# Shaping a nanobody against an XRE family regulator

The target, an XRE family transcriptional regulator from Bacteroidales: MTINERFGKIIRILYGGNKSAFASAIGVTPSVVDNITGKRQGNPSFEVIEKVSALAEVNIEWLITGKGEAFDFRSEEERRAQDIRRTSEVEIKLIEMLSTKDDTIRQQAEDIGRLKERINQLERRLEKTAGGANIEHTANAG

The starting nanobody: QVQLQESGGGLVQAGGSLRLSCAASGSDVSLALMGWYRQAPGKQREFVAISGIGGSLYAGSVKGRFTISRDNAKNTVYLQMNSLEPEDTAVYYCNVRRGLSQYWGQGTQVTVSA

Predicted complex (target, then binder):
């Protein structure tokens, strides 16, 4: 579905196909609407899209991208409540993700500790094998 | 400026029916969106139904039980509510949307007893 066809859907469903009513609702001339939805299939200007975005009933993301629901009739109270709940869910998700990363960091620290211990054991074996050789320069700097 | 007068609320037993009306006056609303919202105690006002000129849209919770219709000659929108459930108990508000403007009625109480 093209953006021009999405404009057509707004007009058909909300305005009964009345291009003049839609034009009046968003503050443009009927010829602007006809250029978009008529034979020319003109690209809507940014200004026109901005004016449609003022209609609370139209999902502007859907208008631009075709994704999601075309219309939104939730009350402002419903939208506000859902935004608060969504924000809280995101916060909880972030806390869970941070906890998972903390567990990963702890496991990596344990692995590093095991590897350091193994290196120390191998270094002690090398010192015993090298006993008194000219290898003093190989001391760990650290 | 738009003035809204609601009517048709009342007390009804579960399974019953009511018809709400909302008459608009004061300005031409022939091209407006007219609809209904409701608010139960302790809840947000929620969408019920809206009548555009080309069609009607319903909240999922009322679809199939409620029917919105309009009489443009009288500037009136109706909500036929069938198979009412106690959960439908609320104050029902008429809403008119014209361009960027919204107008609200005072509300009519609908009470559905078990």
């Amino acid at each position: 579905m093209t953006i021009n066809e999405r404009f057509g859907k707004i007009i058909r469903i909300l305005y009964g196909g009345n291009k003049s009513a839609f034009a009046s609702a968003i503050g443009v001339t009927p010829s602007v609407v006809d250029n978009i939805t008529g034979k020319r299939q003109g690209n809507p200007s940014f200004e026109v899209i901005e004016k449609v975005s003022a209609l609370a009933e139209v999902n502007i993301e859907w208008l631009i991208t075709g994704k999601g629901e075309a219309f939104d009739f939730r009350s402002e109270e419903e939208r506000r409540a859902q935004d608060i709940r969504r924000t809280s869910e995101v916060e909880i998700k972030l806390i869970e993700m941070l906890s998972t990363k903390d567990d990963t960091i702890r496991q990596q620290a344990e692995d590093i500790g095991r590897l350091k211990e193994r290196i120390n054991q191998l270094e002690r074996r090398l010192e015993k094998t090298a006993g008194g050789a000219n290898i003093e320069h190989t001391a760990n700097a650290g | 400026q738009v003035q809204l007068q609601e009517s048709g609320g009342g007390l009804v037993q579960a399974g019953g029916s009511l018809r709400l009306s909302c008459a608009a006056s004061g300005s031409d609303v022939s091209l407006a969106l007219m609809g209904w919202y409701r608010q139960a105690p302790g809840k947000q006002r929620e969408f019920v139904a809206i009548s555009g000129i080309g069609g009607s849209l319903y909240a999922g919770s009322v679809k199939g039980r409620f029917t919105i219709s309009r009489d443009n000659a009288k500037n009136t929108v109706y909500l036929q509510m069938n198979s009412l459930e106690p959960e439908d108990t609320a104050v029902y508000y008429c809403n008119v949307r014209r361009g960027l403007s919204q107008y609200w009625g005072q509300g009519t109480q609908v009470t559905v007893s078990a």

The site spanned the target's helical residues I13 to Y15, A21, A25 and A54, the loop residue E57, and a stretch from F73 to E78. The nanobody's framework lay along that stretch, while CDR2 met Y15, G16 and F73, and CDR3 met A54 and E57. Residues are numbered sequentially along each chain, without an antibody scheme.

All structures and binding effects here were computed, and none was measured. Each candidate carried one or two swaps and was compared with the working design, the best up to that point.

## Where CDR2 and CDR3 meet the target

The first candidate was G52→V/L100→R. In CDR2, G52 only grazed the target's I13 and L14, while L100 in CDR3 rested against target A54. The pair brought a large predicted gain and became the working design. V52 now nestled against target L14, neighboring I53 made a backbone hydrogen bond to that same residue, and R100 stayed on A54. Valine plausibly filled hydrophobic space that glycine had left empty, though the credit cannot be divided between the swaps.

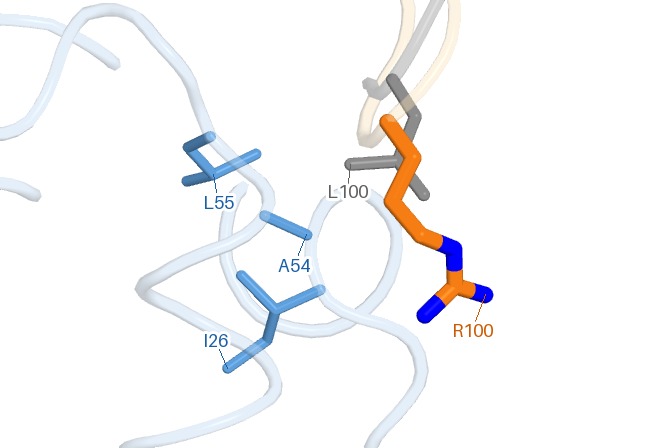
L100→R beside target I26, A54 and L55, with the old side chain in gray, the new one in orange and the target's residues in blue. Each close-up shows one of several predicted models, with close polar atoms joined by dashes; a bond that most other predictions lack is treated as absent in the text.

L57→M/R97→Y changed a CDR2 leucine that leaned on target F73 and a CDR3 arginine that formed a salt bridge with target E57. Predicted affinity fell sharply. M57 reached the target's F71 as well as F73, but Y97 could only lie against E57, with no charge to offer. The nanobody also shifted, and V52 and I53 lost their hold on target L14. Either swap could have contributed.

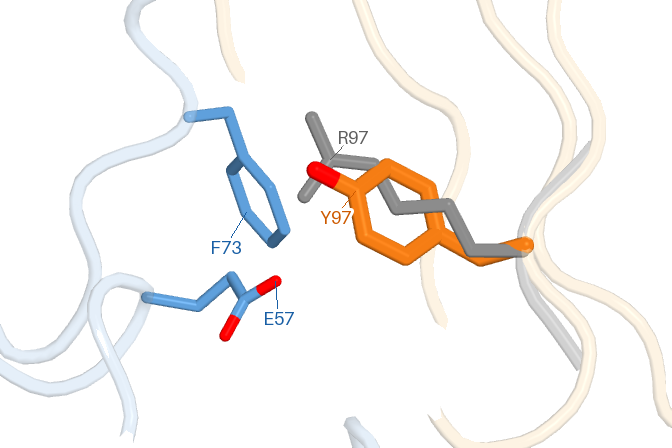
R97→Y near target E57 and F73, with the old binder laid onto the new pose.

## CDR1 and the tip of CDR3

L31→V shortened a CDR1 side chain that touched target A21. The result was a large predicted loss. Valine made no lasting contact with the target, although so small a change in contacts hardly explains the size of the drop.

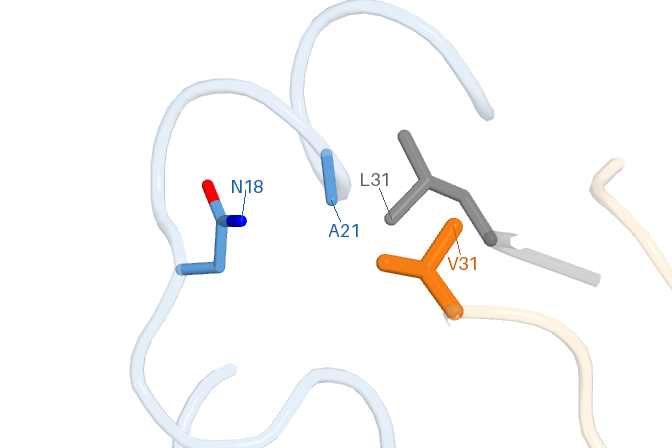
L31→V beside target N18 and A21.

At the tip of CDR3, G99 passed lightly over the target's A25, A54 and L55. With G99→N, predicted affinity dropped steeply. The asparagine merely brushed target Y15, A21 and A25, while V52 slid from target L14 to I13 and the framework's R45 lost a salt bridge to target E77.

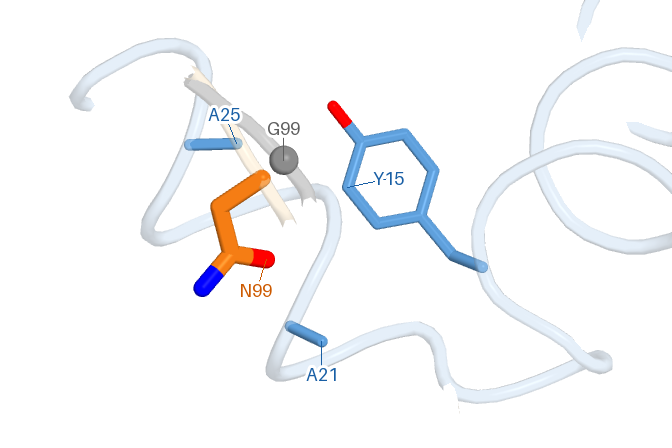
G99→N near target Y15, A21 and A25, with the old binder laid onto the new pose.

G99→L/Q102→I put a hydrophobic residue at the same tip and replaced a CDR3 glutamine that skimmed target A56. This was another large predicted loss. L99 scarcely reached target A21, I102 found no stable partner, and the pose moved, breaking the contacts of V52 and I53 with target L14.

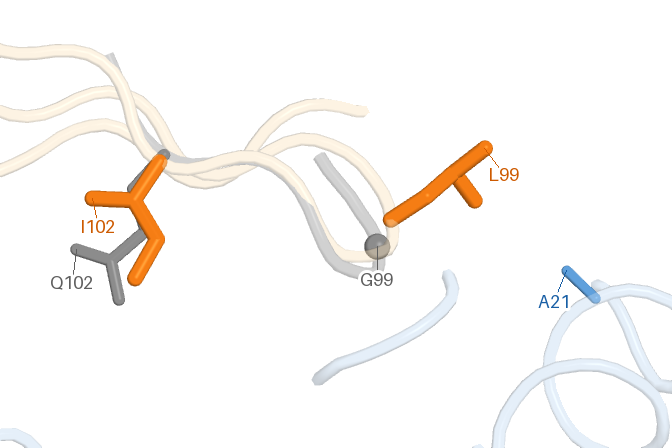
G99→L/Q102→I near target A21, with the old binder laid onto the new pose.

G99→Y tried an aromatic ring where the glycine had grazed target A25, A54 and L55. Predicted affinity again fell a long way, even though the tyrosine settled against A25. Since polar, aliphatic and aromatic replacements all fared badly, the loop may depend on glycine's small size or its unusual backbone freedom.

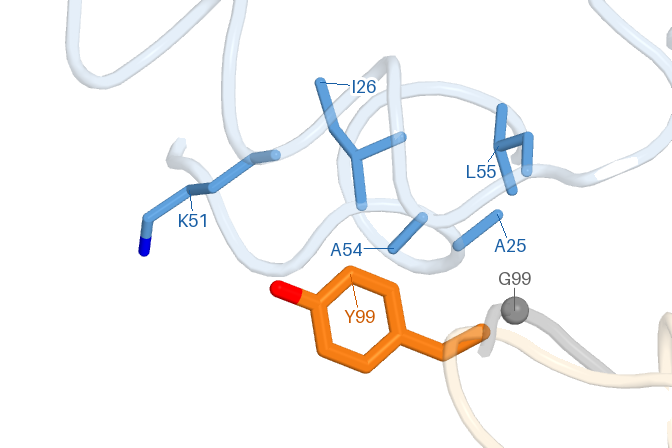
G99→Y among target A25, I26, K51, A54 and L55.

## The patch around target I13 and F73

L57→F changed the CDR2 leucine that lay against target F73. Predicted affinity rose, and the swap joined the working design. F57 kept that contact and extended to target I13, while V52 also came into contact with F73. The broad ring probably covered the hydrophobic surface between I13 and F73 more fully than leucine could.

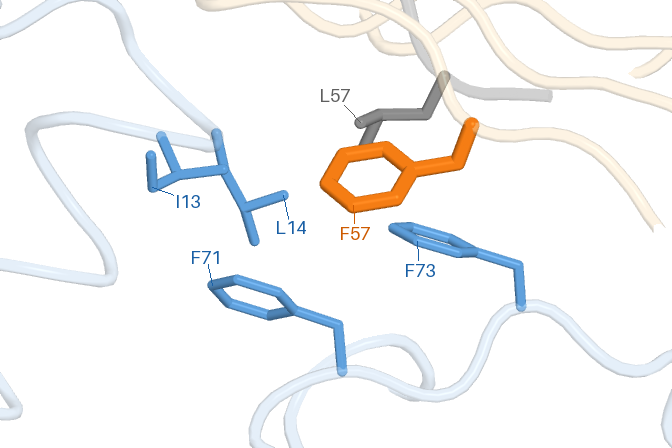
L57→F among target I13, L14, F71 and F73.

G54→T/R97→F came next. The nanobody's G54, in CDR2, shared a backbone hydrogen bond with target I13, and R97 paired with target E57 while sitting near the like-charged target R79. The candidate showed a large predicted loss. T54 only skimmed target R12 and I13, F97 hardly met E57, and I53 lost its hydrogen bond to target L14. Polar anchors had gone from both loops, so neither swap can be blamed alone.

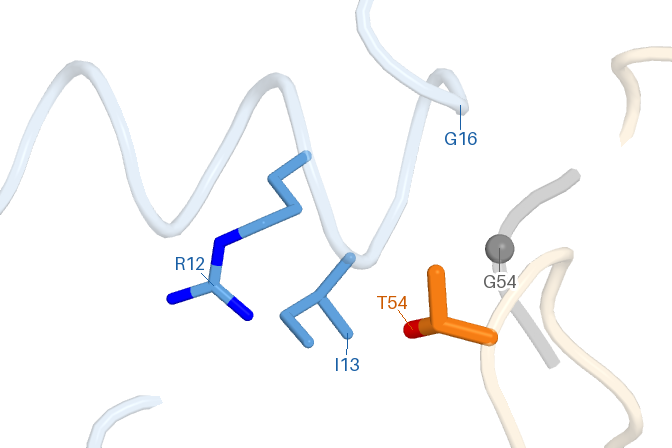
G54→T beside target R12, I13 and G16.

## Around target E57

R97→Y was then tried by itself, replacing the arginine that bridged to target E57. Predicted affinity fell heavily. Y97 lay against the glutamate, and in CDR2, I53 let go of target L14 and Y15. A likely reading is that leaving E57 without a positive partner cost more than was saved by removing the repulsion from target R79.

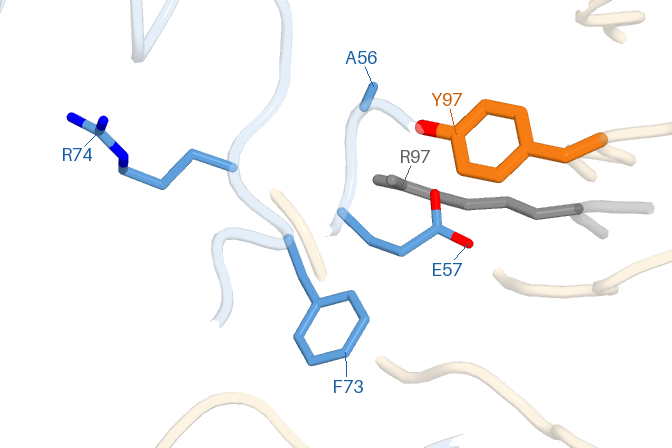
R97→Y near target A56, E57, F73 and R74.

Q102→R replaced the glutamine at the edge of target A56, with R97 still present. It gave a predicted loss. R102 did form a salt bridge with target E57, but I53's hydrogen bond to target L14 disappeared. With R97 already serving that glutamate, another arginine may have added crowding and repulsion for little return.

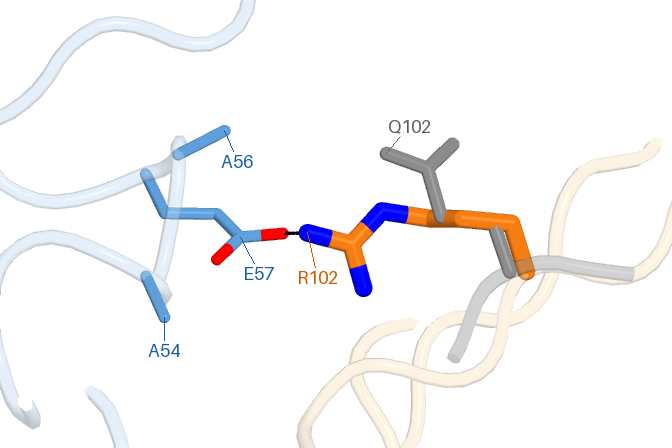
Q102→R beside target A54, A56 and E57.

L33→P altered a CDR1 residue that also rested on target E57. Predicted affinity held about level, and the working design kept its leucine. Proline preserved the contact. Elsewhere, R100 gained a salt bridge with target E50 and V52 parted from target F73, rearrangements that brought no net benefit.

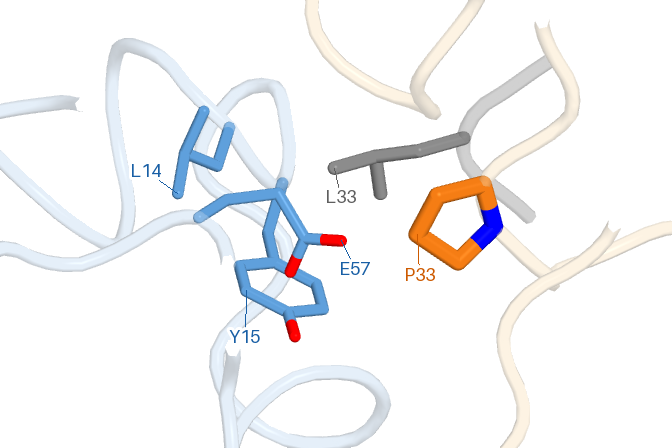
L33→P near target L14, Y15 and E57.

## Along the rim of the site

I53→S/R100→S trimmed two side chains. I53 covered target Y15 and G16 and hydrogen-bonded through its backbone to target L14, while R100 touched target A54. The prediction was essentially unchanged, and the swaps were not kept. S53 retained only Y15, S100 still met A54, and R97 gained a hydrogen bond to the backbone of target F73. Neither large side chain seemed essential in this setting.

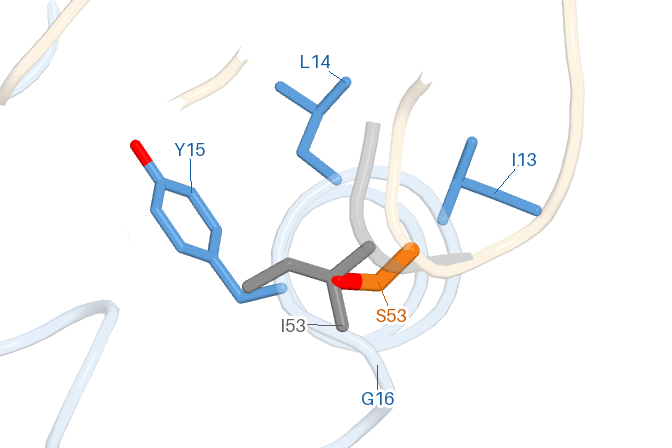
I53→S beside target I13, L14, Y15 and G16.

In L31→T/I50→E, the old leucine by now only brushed target N18 and A21, and the CDR2 isoleucine sat against target F73. There was no real change in predicted affinity, so the working design stood. T31 had no persistent contact, and the nanobody's new E50 still lay against F73. The contacts do not explain why threonine was tolerated at 31 when valine was not, though the background and the accompanying swap differed.

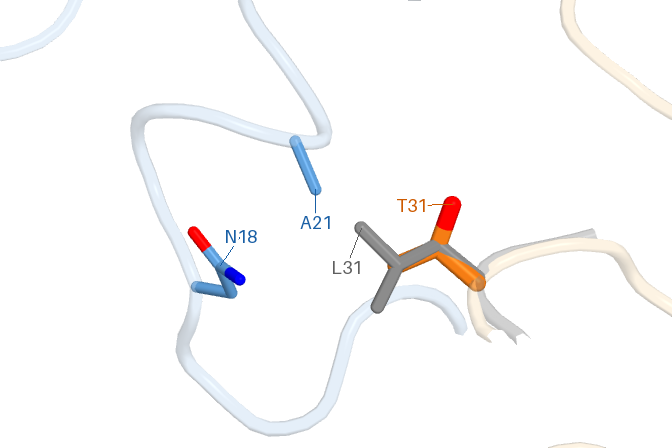
L31→T beside target N18 and A21.

F57→V/R100→V replaced the ring spanning target I13 and F73 and the arginine on target A54. A large predicted loss followed. V57 held F73 but fell short of I13, V100 just grazed target A25, and V52 and I53 came away from target L14. This fits a preference for a large side chain at 57, though the valine at 100 may share the blame.

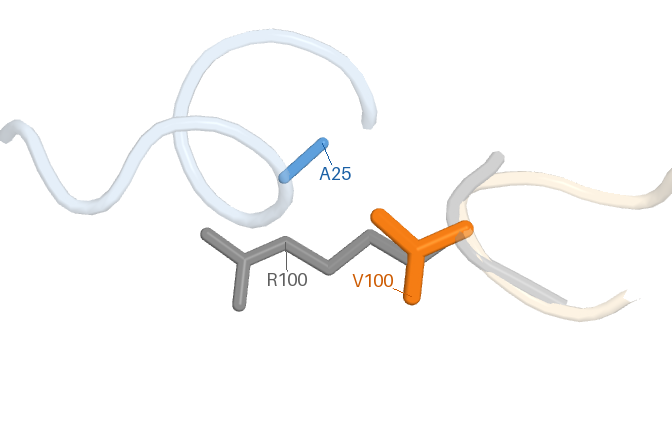
R100→V near target A25, with the old binder laid onto the new pose.

## The CDR2 turn and its base

G55→W placed a bulky ring where the nanobody's glycine had lightly touched target I13. Predicted affinity fell. The tryptophan did press against I13, but V52 lost target L14 and F73, and I53 lost its hydrogen bond to L14. The new contact apparently came at the expense of how the rest of the loop was seated.

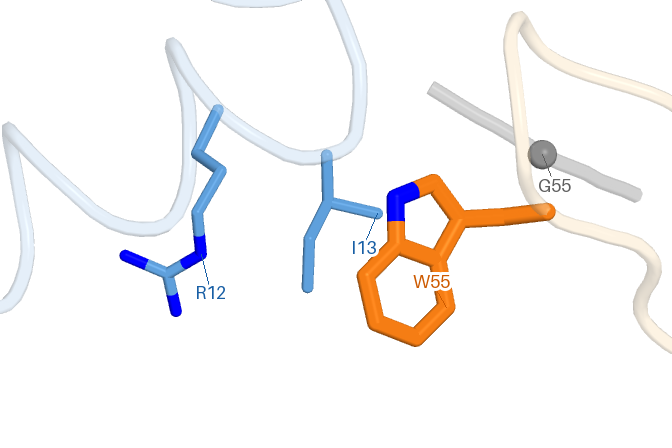
G55→W beside target R12 and I13.

I50→W enlarged another of the nanobody's contacts with target F73. The predicted loss was large. W50 touched the same phenylalanine and gained no new partner, while V52 lost contact with it. Given that glutamate had been tolerated here, bulk is a likelier problem than polarity.

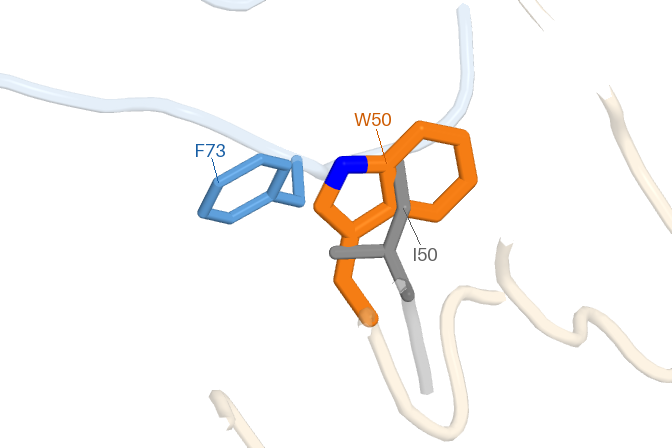
I50→W against target F73.

G54→S/R100→K changed the glycine hydrogen-bonded to target I13 and the arginine beside target A54. Predicted affinity stayed much the same, and neither swap was carried forward. S54 kept the backbone bond and added a hydrogen bond to the backbone of target R12, while K100 remained on A54. Unbranched serine may fit this turn more easily than threonine, although both were tried only alongside other swaps.

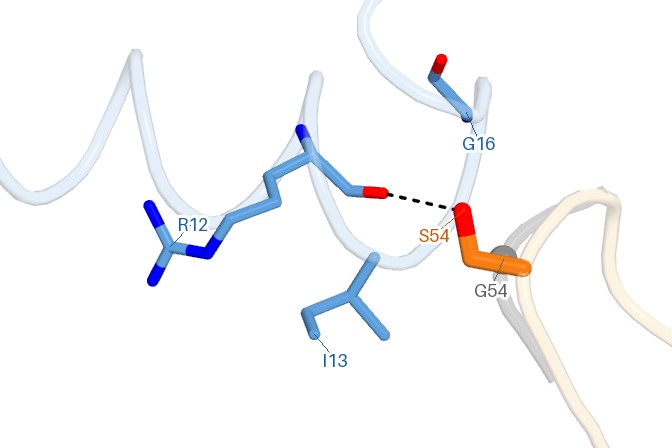
G54→S beside target R12, I13 and G16.

## CDR3 between target A25 and E57

R97→Y/Q102→R changed both the arginine paired with target E57 and the glutamine that skimmed target A56. Together they produced a predicted gain and entered the working design. R102 took over the salt bridge to E57. Y97 now lay against the target's A25, A54 and L55 and hydrogen-bonded to the backbone of A25.

Each swap alone had lowered predicted affinity on the same background. The likely explanation is a handover: R102 satisfied the glutamate, freeing tyrosine to occupy a mostly hydrophobic patch, while the removal of R97 left R102 without a rival.

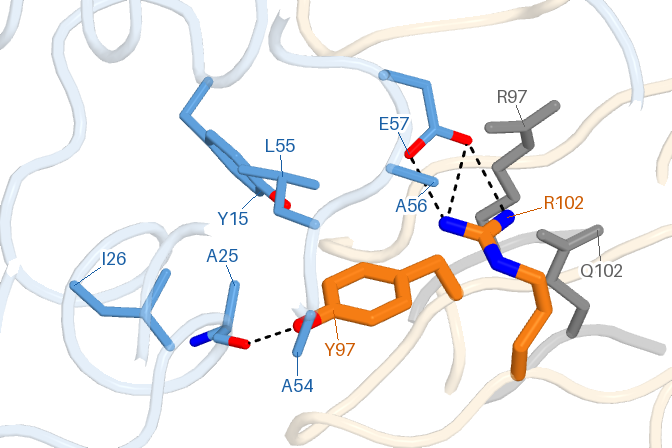
R97→Y/Q102→R among target Y15, A25, I26, A54, L55, A56 and E57.

## What the target wants from a binder

That candidate was the best overall. It carried G52→V/L57→F/R97→Y/L100→R/Q102→R, with a confidently modelled interface and a large predicted gain over the start.

The final sequence: QVQLQESGGGLVQAGGSLRLSCAASGSDVSLALMGWYRQAPGKQREFVAISVIGGSFYAGSVKGRFTISRDNAKNTVYLQMNSLEPEDTAVYYCNVYRGRSRYWGQGTQVTVSA

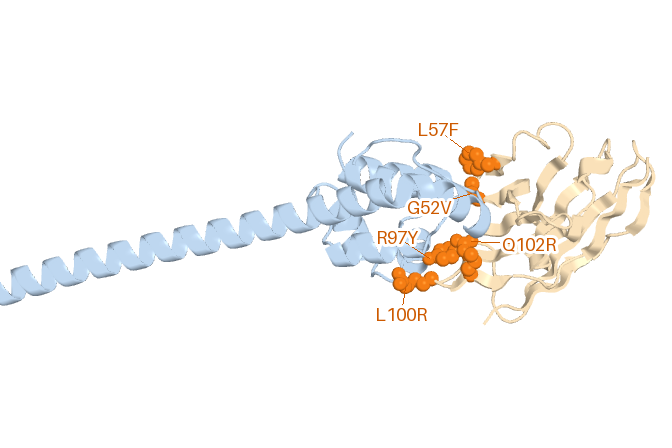
The whole final complex, with the target in pale blue, the binder in pale orange and the side chains that differ from the start as orange spheres.

The predictions favor hydrophobic cover for the target's I13, L14 and F73, supplied by a compact valine at binder position 52, an aromatic ring at 57 and a medium-sized residue at 50. The framework's Y37, R45 and F47 hydrogen-bonded to target F73, S75 and E78 in both the starting and final models, but were never varied.

In CDR3, the predictions favor a single arginine partner for target E57, best placed at binder position 102 with tyrosine at 97 facing target A25, A54 and L55. Position 100 was more forgiving, accepting serine or lysine in paired swaps, although the final R100 hydrogen-bonded to the backbone of target I26 and K51.

They also favor keeping the nanobody's G99, and they argue against valine at 31, tryptophan at 50 or 55, and leaving target E57 without a positive partner. An added contact often came with a predicted loss, so each swap is best judged by what happens to its neighbors as well.